# Reading an antibody interface on a bacterial isomerase

The starting design is an antibody Fv, a heavy and a light variable domain, set against 5-carboxymethyl-2-hydroxymuconate delta-isomerase from Rhodobacterales. Its heavy chain lies mostly along a target helix, while its light chain covers two target loops. Every structure and outcome here comes from computation, and none from measurement in an assay.

Target: MPHFIVEYSADVTTHHDMKNLCQALFDSAKESGAFPDTNAIKVRATPATHWVLGHGDSGFVHVTIRLLAGRDSATQALVTQTALKTLKAHLPLVGSLSVDIKDINPATYAKHTR

Starting design: VH: DVQLQESGPGLVKPSQSLSLTCSVTGYSITNITFWNWIRQFPGNKLEWMGYILTDFPPSYNPSLKNRVSITRDTSKNQFFLKLNSVTAEDTARYYCTRRAGDLQYWGQGTLVTVSA VL: DIVMTQSQKFMSTSVGDRVSITCKASQNIYSNLAWYQQKPGQSPKLLIYSASYRFTGVPDRFTGSGSGTDFTLTINNMKSEDLADYFCQQASKAPYTFGAGTKLELK

Residues are numbered sequentially along each chain, rather than by an antibody convention. Heavy Ile32, Phe34 and Phe56 rest on the target helix that includes Ala74 through Lys85, and heavy Ala100 touches target Gly33. Light Tyr49, Ser50 and Tyr53 gather around target Pro36. Light Tyr30, Asn32, Ser92 and Tyr96 meet the target loop from Ala69 to Asp72.

Each design is made from, and compared with, the best one so far, which we call the template.

## The heavy loops and light CDR-L1

Does heavy A100Q reduce the binder's predicted hold on the target?

Result: No, the predicted hold becomes much firmer. In CDR-H3, heavy Ala100 only touches target Gly33, whereas the longer, polar glutamine lies against target Ser32 and hydrogen-bonds to its backbone. Its neighbours join in: heavy Gly101 and Asp102 form backbone-to-backbone hydrogen bonds with target Ser32 and Gly33 respectively, and Asp102 makes a salt bridge with target Arg71. Light Ser92 gives up its bond to target Gly70.

Where a helix gives way to a loop, backbone groups often need partners, and glutamine seems to settle CDR-H3 where it can supply them. This design becomes the template.

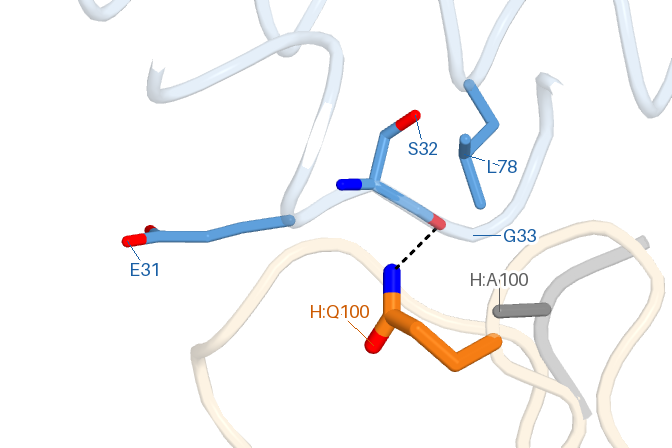
Heavy A100Q beside target Glu31, Ser32, Gly33 and Leu78, with the old side chain gray, the new one orange and the target's residues blue. Dashes in these pictures mark polar contacts in a single prediction; some don't hold up in repeat predictions, and the text doesn't count them.

Consider heavy I32Y/Y51F/L53N. Does it raise, lower or preserve predicted binding?

Result: It lowers it sharply, and the complex can no longer be placed reliably. In the template, heavy Ile32 sits against target Leu78, Gln81 and Lys85, heavy Tyr51 meets target Ala74, and heavy Leu53 grazes the same helix. A bulky ring at 32, a missing hydroxyl at 51 or a polar amide at 53 could each disturb this largely nonpolar fit. We cannot separate them, and the template stays.

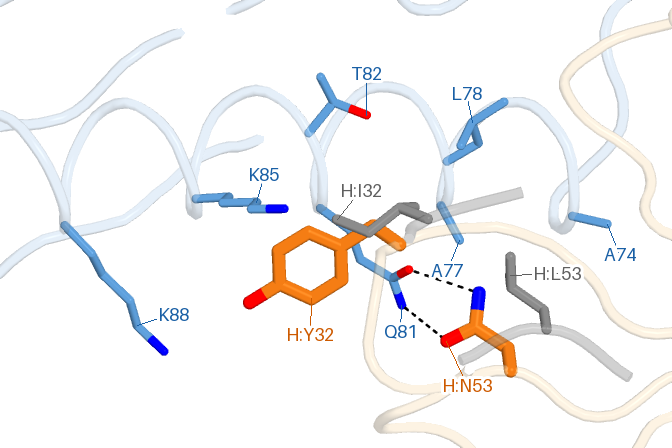
Heavy I32Y and L53N near target Ala74, Ala77, Leu78, Gln81 and Lys85.

How does the light N32E design bind the target compared with the template?

Result: It is predicted to bind more weakly. Light Asn32 in CDR-L1 hydrogen-bonds to the backbone of target Gly70, while glutamate merely leans on that residue. Light Ser92 regains its bond to Gly70, but the salt bridge between heavy Asp102 and target Arg71 disappears. An amide can donate a hydrogen bond and a charged carboxylate cannot, which may be why asparagine suits this spot. The edit is dropped.

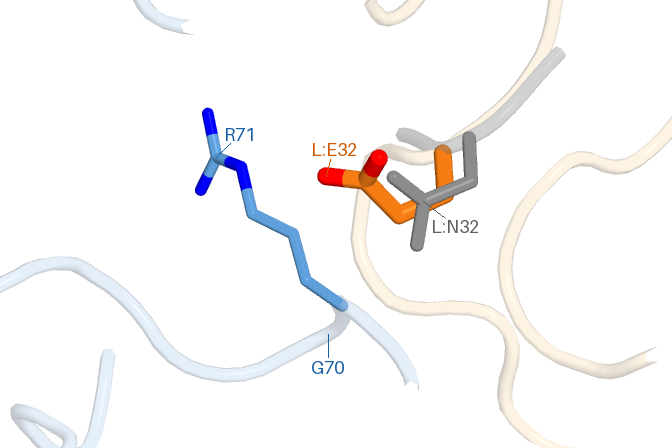
Light N32E beside target Gly70 and Arg71.

Is heavy G101P expected to loosen the binder's grip?

Result: Yes, the modelled grip is far looser. Proline touches target Gly33, Ala34 and Leu78, but the backbone bond that heavy Gly101 makes with target Ser32 is gone, as is the one from heavy Asp102 to target Gly33. Heavy Gln100 also stops resting on Ser32, and heavy Ile32 leaves target Leu78.

Proline has no backbone NH and restricts the shape of a loop, so it probably cannot follow glycine's path. New packing, including heavy Leu53 on target Ala77, does not compensate, and we keep glycine.

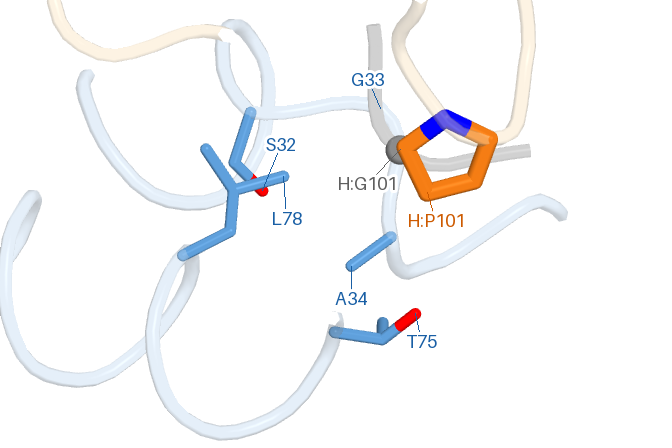
Heavy G101P among target Ser32, Gly33, Ala34, Thr75 and Leu78.

## CDR-H1 and the base of CDR-H3

Take heavy I32Q/F34T. Does predicted binding rise, fall or hold steady?

Result: It falls steeply, leaving no dependable binding geometry. In the template, heavy Ile32 and Phe34 both cover target Leu78, and Phe34 also reaches target Ala74. Making the first polar and the second small and polar plausibly strips that cover, though we cannot apportion the loss. Neither edit is kept.

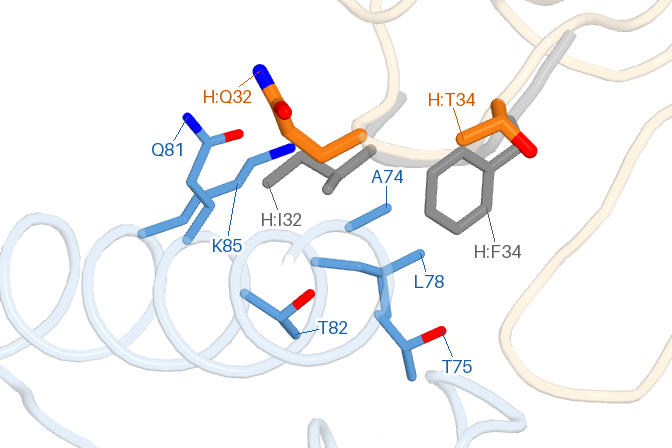
Heavy I32Q/F34T, laid onto the template's pose, with target Ala74, Thr75, Leu78, Gln81 and Lys85.

How does heavy L103I compare with the template in its hold on the target?

Result: Its computed hold is much weaker. Neither leucine nor isoleucine makes a lasting target contact here, yet the adjacent heavy Asp102 loses its salt bridge to target Arg71. Isoleucine branches closer to the backbone and might shift the base of CDR-H3, but the contacts do not fully explain so large a drop. Leucine stays.

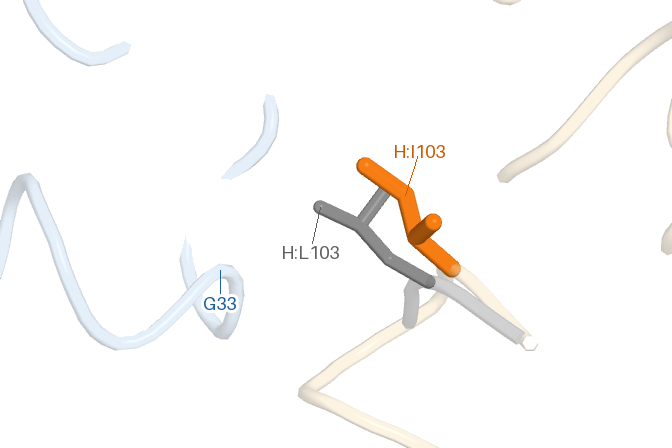
Heavy L103I shown with target Gly33.

Does heavy F34N weaken the modelled interaction?

Result: Yes, it is predicted to be far weaker, and the binder finds no convincing position. This time the edit stands alone, so we can attribute the loss to heavy position 34. Phenylalanine offers target Ala74 and Leu78 a broad nonpolar face, which a small amide presumably cannot replace. That reading also fits the design with threonine here. The template is unchanged.

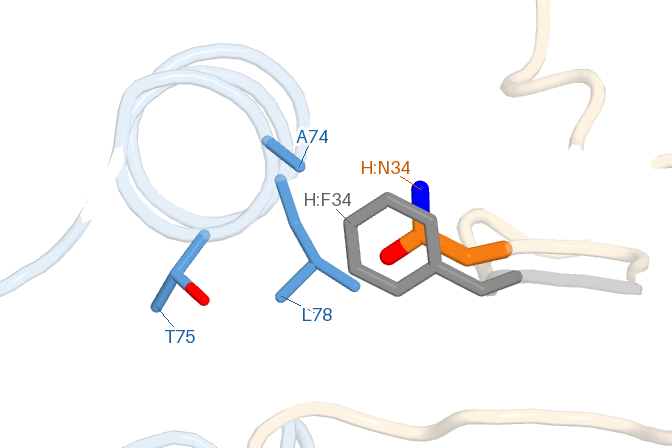
Heavy F34N facing target Ala74, Thr75 and Leu78.

## The light loops and their CDR-H3 neighbours

Consider light Y30F/N32D. Is predicted binding raised, lowered or preserved?

Result: It is greatly lowered, with no trustworthy arrangement of the complex. In the template, light Tyr30 lies over target Ala69 and Gly70, and light Asn32 bonds to the Gly70 backbone. Aspartate, like glutamate before it, lacks the amide donor, although the missing tyrosine hydroxyl may matter too. Both edits are set aside.

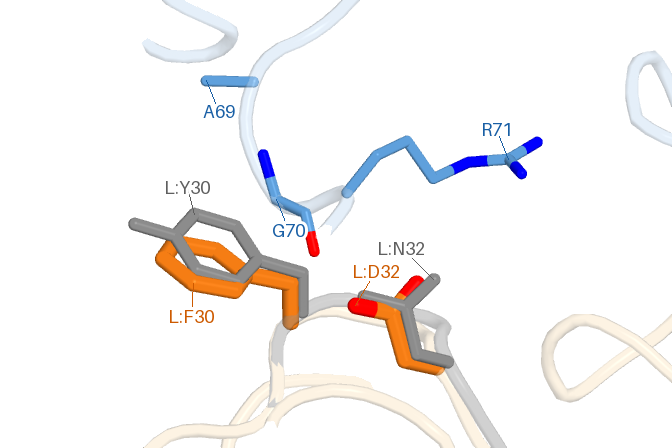
Light Y30F/N32D, laid onto the template's pose, near target Ala69, Gly70 and Arg71.

How does a design with heavy D102T/L103R and light Y96F bind relative to the template?

Result: It is expected to bind far more weakly, and its placement is uncertain. Threonine lacks the charge that pairs heavy Asp102 with target Arg71. Phenylalanine lacks the hydroxyl with which light Tyr96 can bond to target Asp72. Arginine adds a charge at heavy 103, which has no stable target contact in the template. Any of these could contribute, and none is retained.

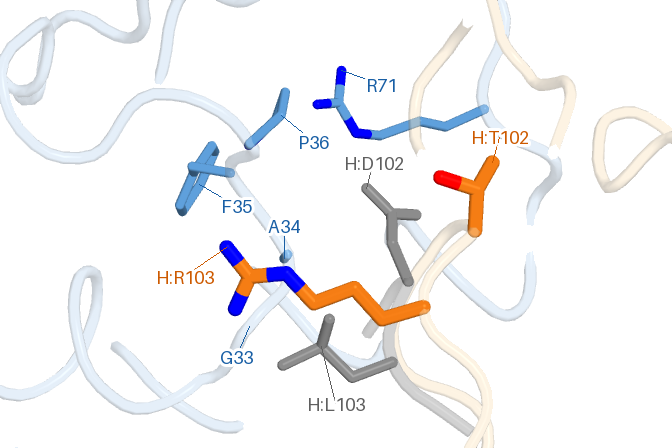
Heavy D102T/L103R near target Gly33, Ala34, Phe35, Pro36 and Arg71.

Does heavy I32T/G101L/D102P reduce the predicted hold?

Result: Yes, the predicted hold is much reduced, and no credible docking remains. Threonine gives the target helix less nonpolar surface than heavy Ile32 does. The other edits replace heavy Gly101 and Asp102, which bond to the backbone of target Ser32 and Gly33, and remove the charge facing target Arg71. With both regions altered, the cause is unresolved. We keep the template.

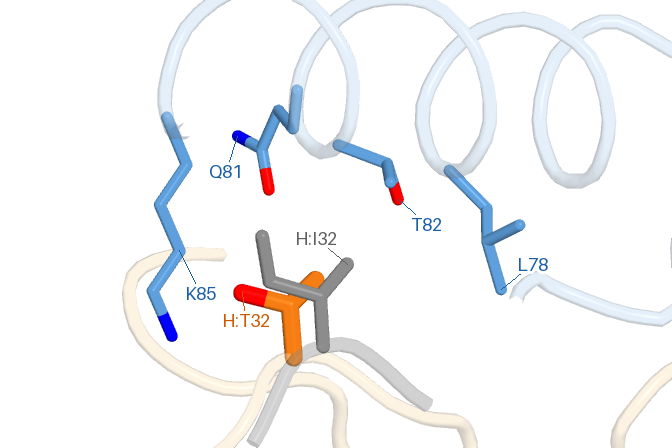
Heavy I32T, laid onto the template's pose, against target Leu78, Gln81, Thr82 and Lys85.

What about heavy Q100Y with light S92N: does computed binding go up, go down or stay level?

Result: It goes down a long way, and the model settles on no reliable complex. Heavy Gln100 fits against target Ser32 and bonds to its backbone, something a rigid aromatic ring may be unable to copy. Light Ser92 only skims target Gly70 and Asp72, but a larger side chain could crowd them. Neither edit is tested alone, and neither goes forward.

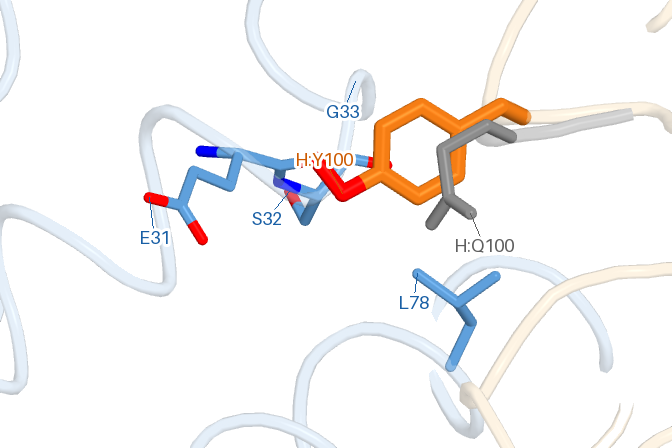
Heavy Q100Y beside target Glu31, Ser32, Gly33 and Leu78.

How does heavy R99G with light Y53T/Y96W measure up to the template?

Result: It is predicted to bind much more weakly, with its position on the target in doubt. Heavy Arg99 hardly reaches target Thr75, though glycine there could slacken CDR-H3. Threonine removes the ring that light Tyr53 lays on target Pro36 and Asp37. Tryptophan is bulkier than light Tyr96 and has no hydroxyl for target Asp72. These explanations remain entangled, and the template stands.

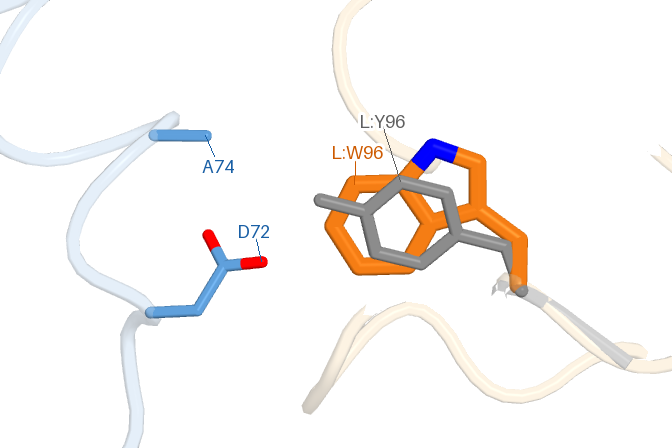
Light Y96W, laid onto the template's pose, near target Asp72 and Ala74.

## The helix face and CDR-L3

Is heavy T54L with light A91L predicted to lessen the hold on the target?

Result: No, the modelled hold becomes far firmer. Heavy Thr54 in CDR-H2 just brushes target Gln81, while leucine settles against it. Glutamine has a polar tip but a hydrocarbon stem, which a longer nonpolar side chain can cover. Light 91 stays at the fringe of target Asp72 as either alanine or leucine.

The visible change is at heavy 54, but light Leu91 could help by supporting nearby loops, so the credit belongs to the pair. This design becomes the template.

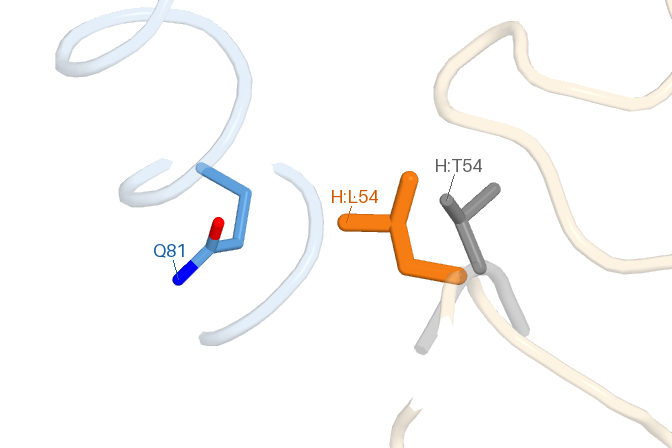
Heavy T54L next to target Gln81.

Consider heavy I32A with light K93R. Does it raise, lower or preserve expected binding?

Result: It lowers it greatly. In this template, heavy Ile32 spans target Leu78, Gln81, Thr82 and Lys85, whereas alanine only grazes Leu78 and Thr82. Heavy Gln100 also shifts its hydrogen bond from the backbone of target Ser32 to that of Glu31. Light 93 remains marginal to target Asp72. Lost helix coverage is the likelier cause, though it is not isolated. Both edits are dropped.

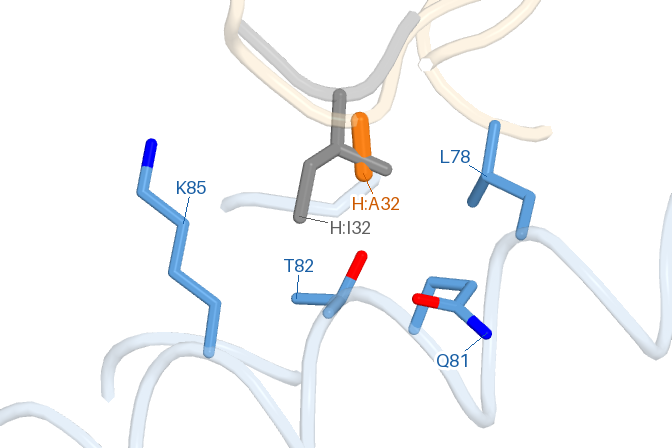
Heavy I32A opposite target Leu78, Gln81, Thr82 and Lys85.

How does heavy N31D/L53F with light K93P bind compared with the template?

Result: It is predicted to bind more tightly. Heavy Leu53 rests on target Ala77, and the broader phenylalanine extends to target Leu78 as well, while heavy Phe34 loses touch with target Thr75. Heavy Asn31 grazes target Lys85, but aspartate makes no persistent contact, so we cannot claim a salt bridge.

Light 93 still hardly meets target Asp72, yet its neighbour Ser92 now lies against Asp72 and bonds to the backbones of target Gly70 and Asp72. Proline may hold CDR-L3 in a suitable shape, although no edit here is tested separately. All three are carried forward.

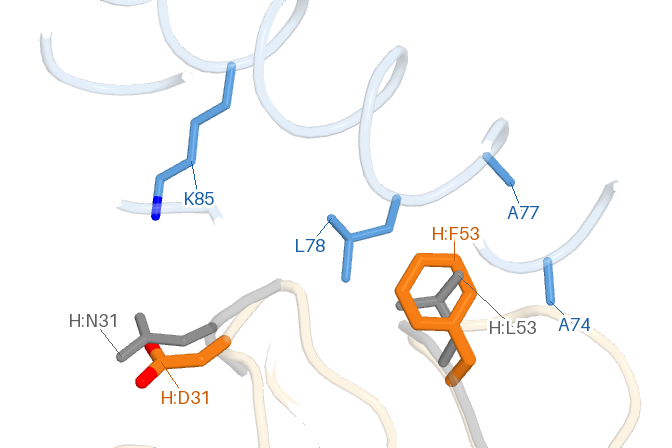
Heavy N31D/L53F near target Ala74, Ala77, Leu78 and Lys85.

## What this target wants from a binder

The best design overall carries heavy N31D/L53F/T54L/A100Q and light A91L/K93P. It is predicted to bind far better than the starting design, and its interface is modelled with confidence.

Final design: VH: DVQLQESGPGLVKPSQSLSLTCSVTGYSITDITFWNWIRQFPGNKLEWMGYIFLDFPPSYNPSLKNRVSITRDTSKNQFFLKLNSVTAEDTARYYCTRRQGDLQYWGQGTLVTVSA VL: DIVMTQSQKFMSTSVGDRVSITCKASQNIYSNLAWYQQKPGQSPKLLIYSASYRFTGVPDRFTGSGSGTDFTLTINNMKSEDLADYFCQQLSPAPYTFGAGTKLELK

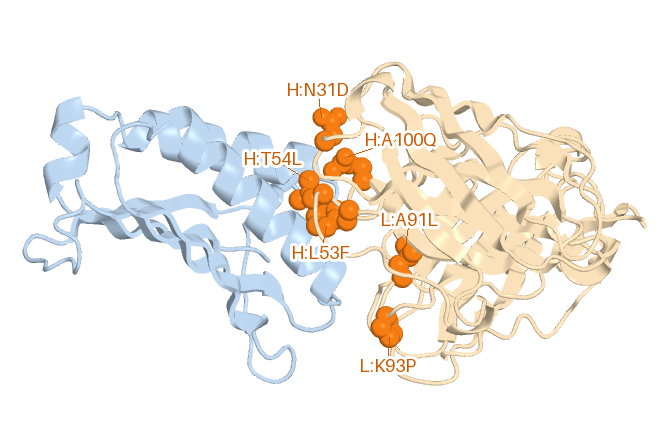
The whole final complex, with the target pale blue, the binder pale orange and the side chains that differ from the start as orange spheres.

Along the target helix, the predictions favor substantial nonpolar side chains. Heavy Ile32, Phe34, Tyr51, Phe53, Leu54 and Phe56 together cover target Ala74, Ala77, Leu78, Gln81 and Lys85. The clearest evidence is for Phe34, since the other edits on this face come only in combination.

At target Ser32 and Gly33, they favor backbone hydrogen bonding, supplied by heavy Gln100, a flexible Gly101 and Asp102, whose charge also pairs with target Arg71. On the target loop from Ala69 to Asp72, the favored design presents neutral hydrogen-bonding groups at light Asn32, Ser92 and Tyr96, with light Tyr30 alongside. Light Tyr49, Ser50 and Tyr53 cover target Pro36.

The predictions argue against a small polar residue at heavy 34, proline at heavy 101 and an acid at light 32. Less directly, they discourage replacing heavy Ile32 or light Tyr96. They also favor leaving heavy Leu103 in place, where even isoleucine is costly despite the absence of any lasting contact with the target.